The target is a cupin type-2 domain-containing protein from Actinomycetes. The site considered here is made mostly of loops, with some strand residues and a short stretch of helix, and the binder is a nanobody of 119 residues.

Target sequence: MEDMNIPVNSPDTFGPADNESTAGMSTVRVLADAPAANPDRNVPAVSRLFQGDHANIIAFNFLPGQQLQDHKAAHPIIVQALRGTLDFTCGDETVRLEPGVAVHLPAYVIHRVDCPEDASADGNVLMLTMLTAEKV

Starting nanobody: EVQLVESGGGLVQPGGSLTLSCAASGFTVNTYSMAWYRQAPGKKRELVAGIWTNGRLYYMDSVKGRFTISRDNAKNSVYLQMNSLRAEDTAVYYCAAIDEKYVPPKRYWGQGTLVTVSS

Predicted starting complex, target first:
């Protein structure tokens, strides 16, 4: 696969999950368990927090100016900023993510995320829910 | 195949200057983020300077105003101009290509070039 191709992410892209559902209710404390932000690169820190029944939760922590370049997910996704400010772009449309805003995308739709230069220096946390039972 | 070859290291007096070069092959230098790292004996490798794919520049605090990273696409090369060198700058310097399409990013390393700052 050539480097010019758009990457396709699945839950396994982000490594082993911190926790897995085995039965009953599972609690995921996304802000508490989000990875520490990493100033030494231009991509956010990432951690796969939870592998559950038909859903996975991944947390990203962005510093101002960091970005996720164009990519797509192999599954439908719901994306929310739990803390701070991020710009979510799909096609020609950019949505400002702040707490209280959610974005849904079907599988394989190209998107990118950019952390604005004036965003919080303490970190900007994105919660990604991958809906792994959704047909594509 | 991604390959990076560093050159330009050597022995220099405090206050002196060196230019490090990194010749890349197997990719074009403007398609990856490019960076210089350094490692002193017994120390962890640390990021010194970077030039990201989106044009952003990074410098660690101790080298700001003294070091300049640059990229020459025609020569497929990256440079580190090091001015006002100090003894604490003594290290092996490594060129890195960083593929930031992936999270976590994928890094490729050169062999390193030794810089010694000593009176």
């Amino acid at each position: 696969m050539e480097d010019m191709n758009i990457p396709v992410n699945s839950p396994d892209t982000f490594g082993p999950a911190d926790n897995e559902s085995t039965a009953g209710m599972s609690t995921v404390r996304v802000l508490a368990d989000a990875p520490a932000a990493n100033p030494d690169r231009n991509v956010p820190a990432v951690s796969r927090l939870f592998q559950g029944d038909h859903a996975n939760i991944i947390a990203f922590n962005f510093l101002p100016g960091q970005q996720l370049q164009d990519h797509k997910a192999a599954h439908p996704i719901i994306v929310q900023a739990l803390r701070g400010t991020l710009d979510f772009t799909c096609g020609d449309e950019t949505v400002r993510l702040e707490p209280g805003v959610a974005v849904h995308l079907p599988a394989y739709v190209i998107h990118r995320v950019d952390c604005p230069e004036d965003a919080s220096a303490d970190g900007n946390v994105l919660m990604l829910t991958m809906l792994t039972a959704e047909k594509v | 195949e991604v390959q990076l070859v560093e050159s330009g290291g050597g022995l220099v007096q405090p206050g002196g200057s060196l230019t490090l070069s990194c010749a890349a092959s197997g990719f074009t230098v403007n398609t990856y983020s490019m960076a210089w790292y350094r490692q002193a004996p017994g120390k962890k490798r640390e990021l010194v300077a970077g030039i990201w794919t989106n044009g952003r520049l990074y410098y660690m605090d101790s080298v700001k105003g003294r070091f300049t990273i640059s990229r020459d696409n025609a020569k497929n090369s990256v440079y580190l101009q090091m001015n006002s060198l100090r003894a604490e700058d003594t290290a092996v310097y490594y060129c890195a290509a960083i593929d930031e399409k992936y999270v976590p990013p994928k890094r490729y390393w050169g062999q390193g070039t030794l810089v010694t700052v000593s009176s």

All structures and binding outcomes here are computational estimates, and none has been measured. Residues are numbered sequentially along each chain, not by an antibody scheme. Each step mutates the parent, meaning the best design so far, and is compared with it. Mutations are always in the binder.

## Step 1: Y32T and Y102M

Do Y32T in CDR1 and Y102M in CDR3 affect how the nanobody binds? They seem to: predicted binding weakens sharply.

In the parent, Y32 has no lasting contact with the target, and Y102 only grazes target P7. Even so, the variant cannot be placed reliably on the target. Such sparse contacts do not explain the loss, and either mutation could be responsible. Both tyrosines stay.

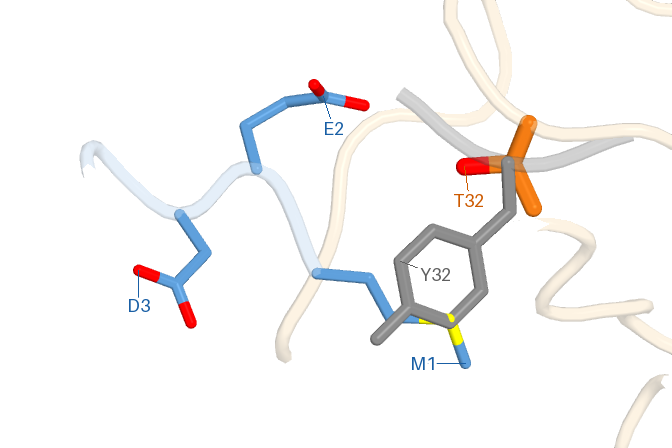
Y32T with target M1, E2 and D3, showing the old side chain in gray, the new one in orange and target residues in blue. Here and below, any dashes link polar atoms that lie close in one sampled model; the text follows the consensus of the predictions, so the two can differ.

## Step 2: T53K and N54T

Would T53K with N54T, both in CDR2, make binding worse or better? Far worse, the prediction says.

The parent's T53 hydrogen bonds to target Q69, while its N54 lies lightly against target N42, G65 and Q67. With both replaced, no convincing complex forms in the model. A long, charged lysine may not fit where a short threonine makes its bond, though the paired change cannot establish that. The parent is retained.

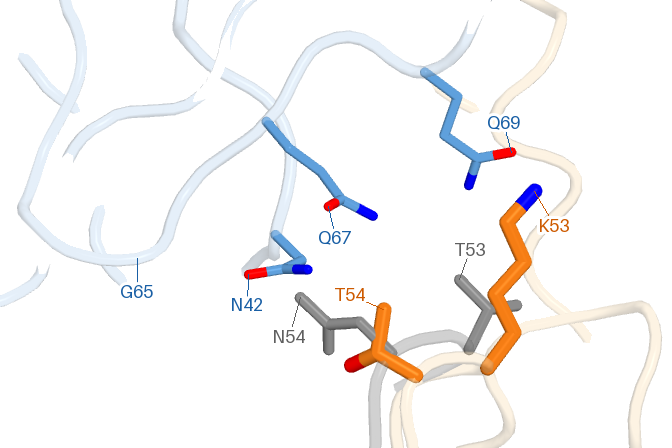
T53K and N54T overlaid on the parent's pose, with target N42, G65, Q67 and Q69.

## Step 3: T53R

Suppose you are deciding whether to order the T53R variant: should you expect it to bind better or worse than the parent? Worse; predicted binding drops steeply.

Here the threonine that bonds to target Q69 is replaced alone, and that is enough to leave the binding arrangement uncertain. Together with the lysine variant, this suggests that a long, positive side chain is a poor substitute for a small hydrogen-bonding one. The binder keeps T53.

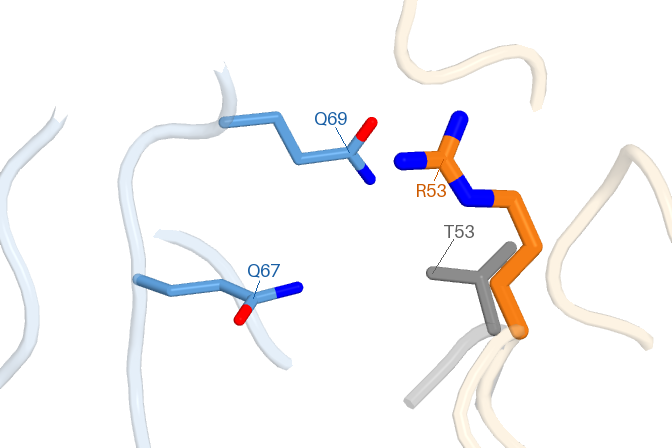
T53R overlaid on the parent's pose, with target Q67 and Q69.

## Step 4: P104M

Might P104M in CDR3 make this a weaker binder? No, it is predicted to be stronger.

The proline only brushes target T13, whereas methionine rests against target F14 and V46. Its neighbours also engage, binder Y102 with target P7 and binder V103 with target F14. A longer, flexible, nonpolar side chain probably reaches a hydrophobic patch that proline cannot, and freeing the backbone may help the loop settle. P104M is carried forward.

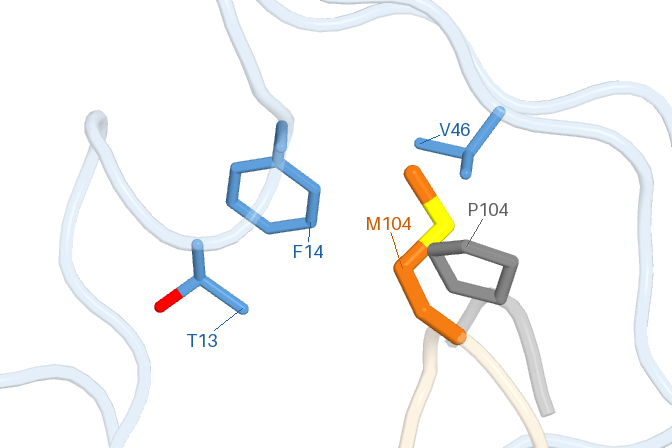
P104M with target T13, F14 and V46.

## Step 5: P105A

Does P105A, at the next CDR3 position, leave binding better or worse than the parent's? Worse, as modelled.

Alanine touches target V43 just as proline does, so the differences lie elsewhere. Binder E100 gains a hydrogen bond to target N42, but packing is lost between binder W52 and target R41, and between binder N54 and target Q67. This proline's rigid ring may hold a loop shape that helps seat the rest of the nanobody. It stays.

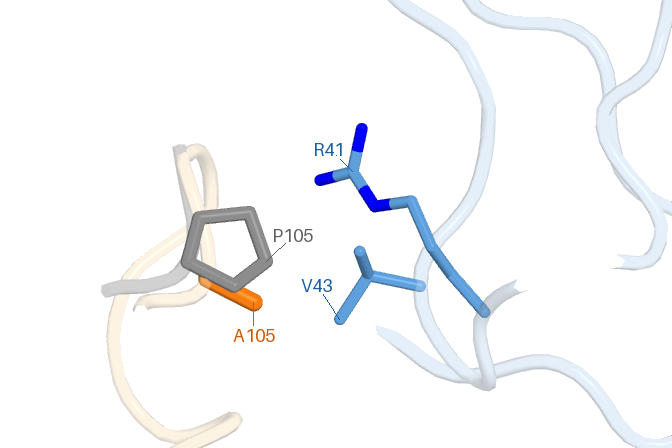
P105A with target R41 and V43.

## Step 6: R56L

Does R56L in CDR2 have any effect on binding? Apparently so: computed binding is much weaker.

The parent's arginine hydrogen bonds to target N42, lies against G65 and forms a salt bridge with E117. Leucine is shorter and offers neither charge nor side-chain hydrogen bonds, and the variant has no dependable placement. Losing those polar interactions is a likely cause, and the mutation is dropped.

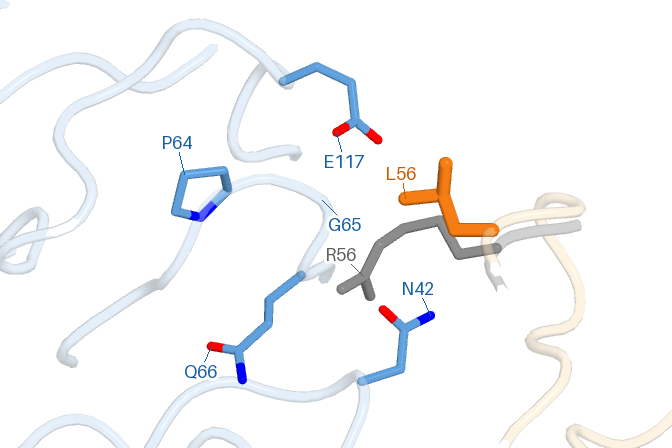
R56L with target N42, P64, G65, Q66 and E117.

## Step 7: R56M

Hypothetically, would R56M make the nanobody worse at binding or better? Worse, according to the prediction.

Methionine keeps contact with target G65 and reaches E117, but cannot form a salt bridge. Binder N54 also loses its hydrogen bond to target N42. The penalty is smaller than with leucine, perhaps because an unbranched chain imitates some of arginine's shape. Both results point to a need for reach and charge together, so the parent keeps R56.

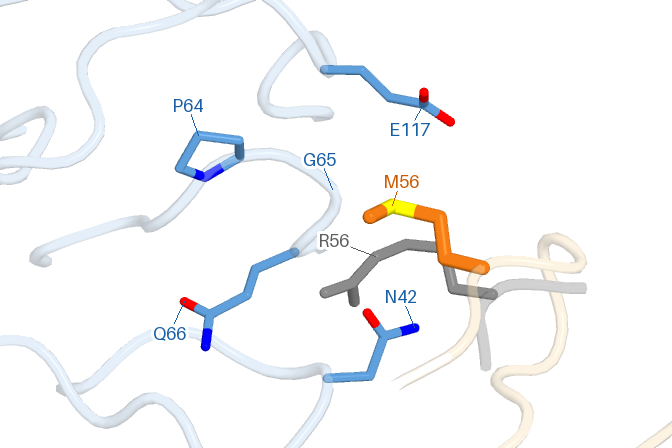
R56M with target N42, P64, G65, Q66 and E117.

## Step 8: K101V

If you ordered the CDR3 variant K101V, would you expect a better or worse binder than the parent? A far worse one, by prediction.

The lysine leans on target P7, and with valine the model finds no clear way to seat the nanobody. That contact hardly accounts for so large an effect. Length or charge may matter, or valine's branching near the backbone may distort the loop. The parent is unchanged.

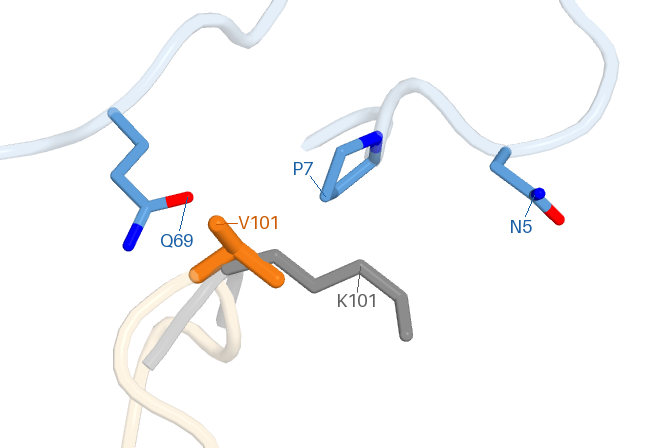
K101V overlaid on the parent's pose, with target N5, P7 and Q69.

## Step 9: Y102W

Does Y102W in CDR3 make the nanobody a weaker binder? Not weaker, just about equivalent in the prediction.

Tyrosine and tryptophan both sit against target P7. Aromatic faces pair well with proline rings, and the larger ring system seems to add nothing that tyrosine does not already supply. With no clear gain, the binder keeps Y102.

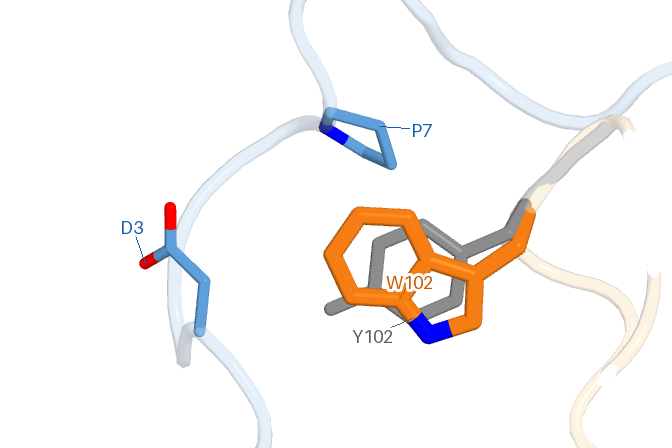
Y102W with target D3 and P7.

## Step 10: E100L

Is binding better or worse with E100L in CDR3? It is computed to be far worse.

The parent's glutamate fits against target N42 and V43, while the leucine variant yields no trustworthy complex. Leucine might look suitable beside a valine, but the asparagine makes this spot partly polar, and a carboxylate probably suits it better. Glutamate is retained.

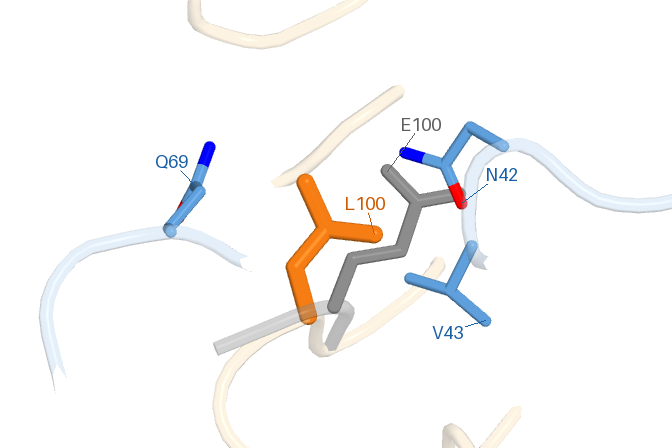
E100L with target N42, V43 and Q69.

## Step 11: W52E

Does W52E in CDR2 alter binding? It seems to: modelled binding falls a long way.

The tryptophan lies across target R41 and N42. Glutamate could in principle pair with that arginine, yet the variant has no well-defined position on the target. The broad ring surface is probably what counts here, and nearby target D40 may also repel an acid. The mutation is set aside.

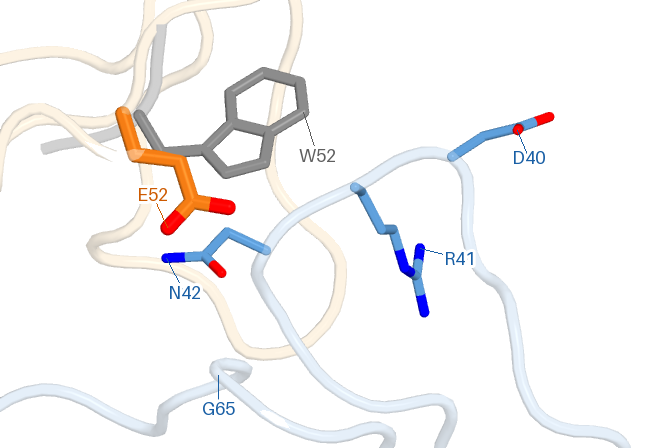
W52E overlaid on the parent's pose, with target D40, R41, N42 and G65.

## Step 12: W52H

Would W52H make for worse binding or better? Worse, in the model.

Histidine preserves the contacts with target R41 and N42, but the adjoining residues loosen. Binder T53 loses a hydrogen bond to target Q67, and binder N54 loses both its packing there and its bond to the backbone of target G65. A small ring does less harm than glutamate, but the full tryptophan may be needed to position CDR2. The parent keeps W52.

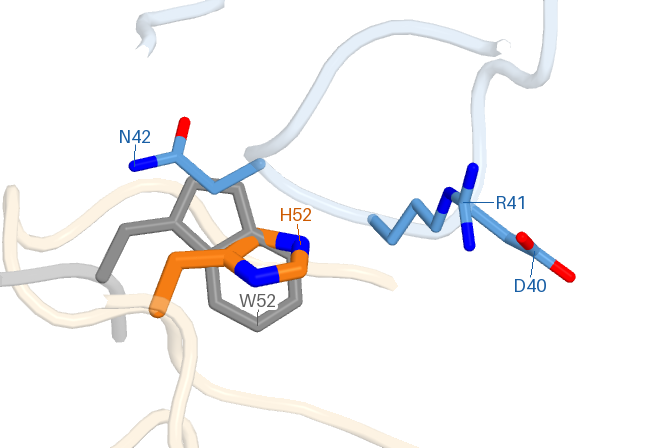
W52H with target D40, R41 and N42.

## Step 13: N54F

You are weighing an order for the CDR2 variant N54F: is it likely to bind better or worse? Worse; expected binding drops heavily.

In the parent, asparagine hydrogen bonds to target N42 and the G65 backbone, and rests on target Q67. Phenylalanine cannot make those bonds and needs more room, either of which could explain why no reliable complex emerges. Asparagine stays.

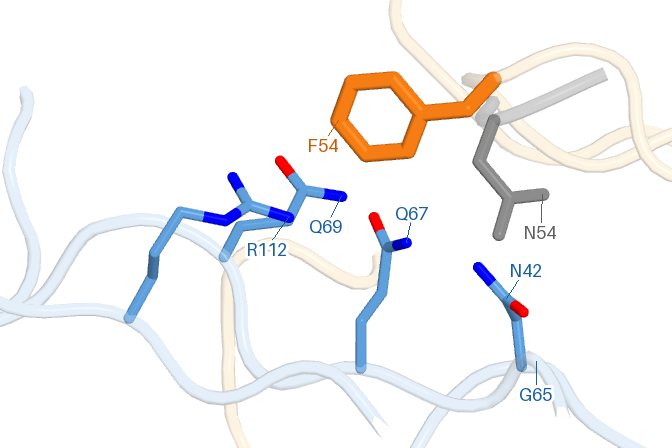
N54F with target N42, G65, Q67, Q69 and R112.

## Step 14: Y58R and K101R

Could Y58R in CDR2, together with K101R in CDR3, weaken the binder? On the contrary, predicted binding is much stronger.

Binder Y58 only skims target P39 and D40. Arginine in its place packs against P39, hydrogen bonds to that residue's backbone and forms a salt bridge with D40. At binder position 101, lysine's packing on target P7 gives way to faint contacts with N5, P7 and Q69. Elsewhere, binder W52 gains contact with target D40, and target N42 gains a hydrogen bond with binder E100 while losing the one with N54.

The contacts suggest that binder R58 is the main contributor, but neither mutation is tested alone. Both are carried forward.

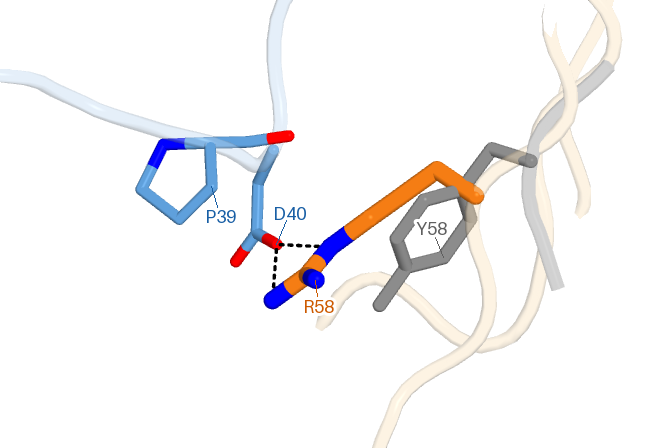
Y58R with target P39 and D40.

## Step 15: V103L and P105D

Do V103L and P105D in CDR3 leave binding better or worse than the parent's? The computed answer is worse.

Leucine keeps valine's contacts with target F14, F60 and L68 and adds a backbone hydrogen bond to target R41. Aspartate trades proline's contact with target V43 for a salt bridge to R41, and binder R101 gains a bond to the backbone of target N5. Extra polar contacts thus need not mean a better design. Losing the proline may be the cost, as P105A suggests, though leucine could contribute. Neither mutation is kept.

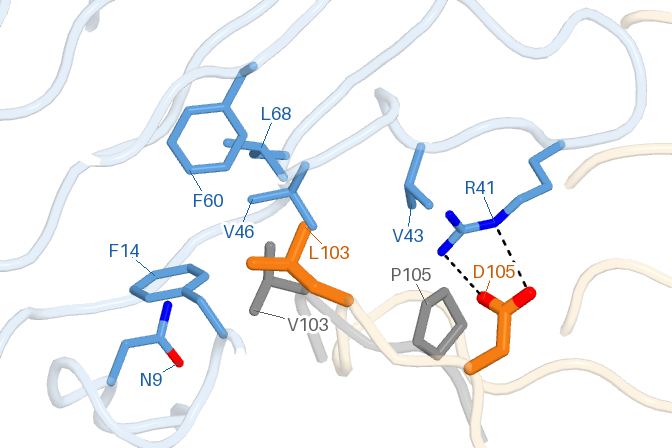
V103L and P105D with target N9, F14, R41, V43, V46, F60 and L68.

## Step 16: R101G

Does R101G in CDR3 make a difference to binding? It appears to: predicted binding weakens greatly.

The arginine has only glancing contacts with target N5, P7 and Q69, yet the glycine variant cannot be positioned with any certainty. The contacts do not explain this. Since valine also fares badly, while lysine and arginine both support a complex, length or positive charge may matter here. The binder keeps R101.

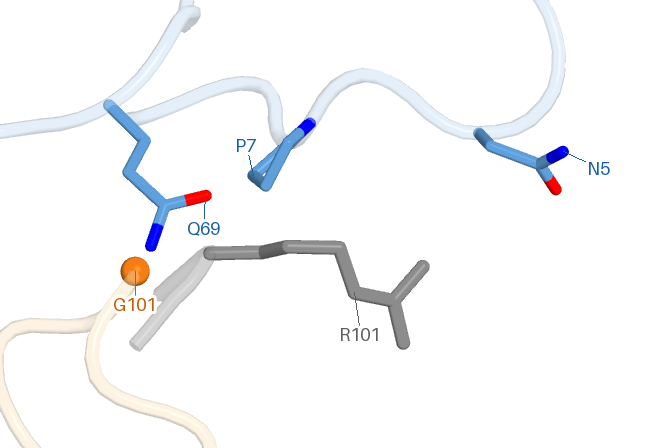
R101G overlaid on the parent's pose, with target N5, P7 and Q69.

## Step 17: R58Q and R107G

Before ordering a variant with R58Q in CDR2 and R107G in CDR3, should you expect better or worse binding? Worse; modelled binding drops.

Glutamine keeps the hydrogen bond to the backbone of target P39, but gives up the packing there and the salt bridge with D40. Glycine removes a positive charge close to target R41 and makes no stable contact itself. Binder Y37, T53 and R56 gain hydrogen bonds, while binder W52 parts from target D40 and binder E100 from target N42. The loss at position 58 plausibly outweighs any relief of repulsion, although the effects cannot be separated. The parent stands.

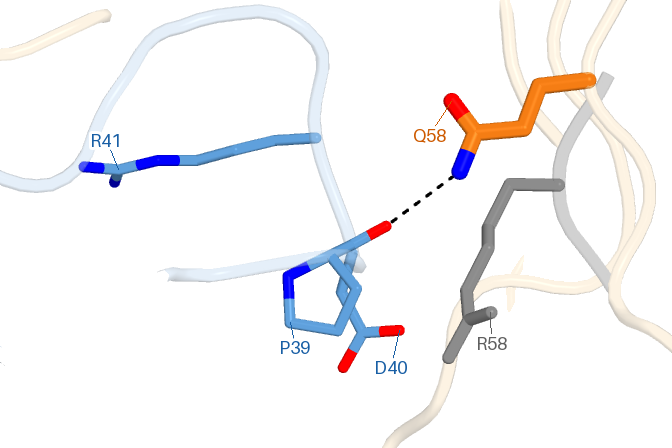
R58Q with target P39, D40 and R41.

## Step 18: R107D

Might R107D make the nanobody a weaker binder? Not weaker; it is in fact predicted to be stronger.

The parent's R107 sits near target R41, positive against positive. Aspartate turns that encounter into a salt bridge, and binder I98 now packs against the same arginine. Replacing repulsion with attraction is the likely reason for the gain. R107D is kept.

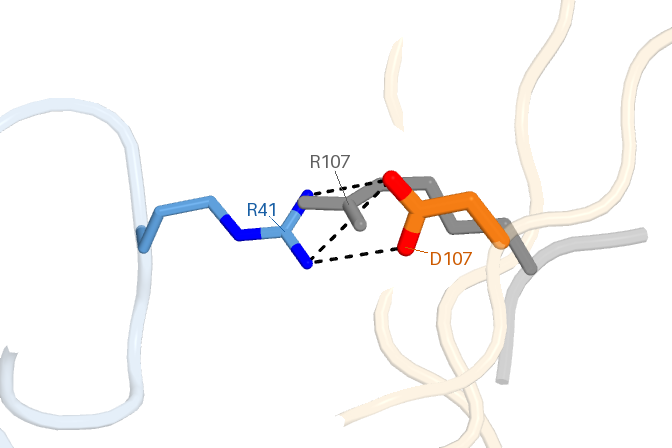
R107D with target R41.

## What this target wants

The best design overall carries Y58R, K101R, P104M and R107D. It is predicted to bind far better than the start, and its interface is modelled with confidence.

Final sequence: EVQLVESGGGLVQPGGSLTLSCAASGFTVNTYSMAWYRQAPGKKRELVAGIWTNGRLRYMDSVKGRFTISRDNAKNSVYLQMNSLRAEDTAVYYCAAIDERYVMPKDYWGQGTLVTVSS

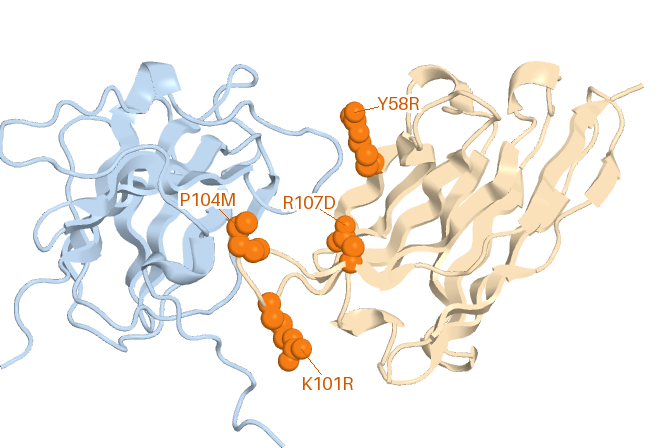
The whole final complex, with the target in pale blue, the binder in pale orange and the side chains that differ from the start as orange spheres.

The predictions favor charges that complement the target's loops: arginine at binder position 56 for target E117, arginine at 58 for target D40, and aspartate at 107 for target R41. In CDR2 they also favor tryptophan at 52, spread over target D40, R41 and N42, followed by small polar residues, with binder T53 bonding to target Q67 and binder N54 to the backbone of target G65.

In CDR3 they favor nonpolar packing: valine at 103 against target F14, F60 and L68, methionine at 104 against target T13 and V46, and proline at 105 against target V43. Tyrosine or tryptophan serves at 102 beside target P7. Binder position 100 suits glutamate, which bonds to target N42, and 101 appears to need a long, basic side chain despite its light contacts.

The predictions argue against large side chains at binder positions 53 and 54, a smaller one at 52, nonpolar replacements at 56 or 100, valine or glycine at 101, removal of the proline at 105, and a positive charge at 107 facing target R41.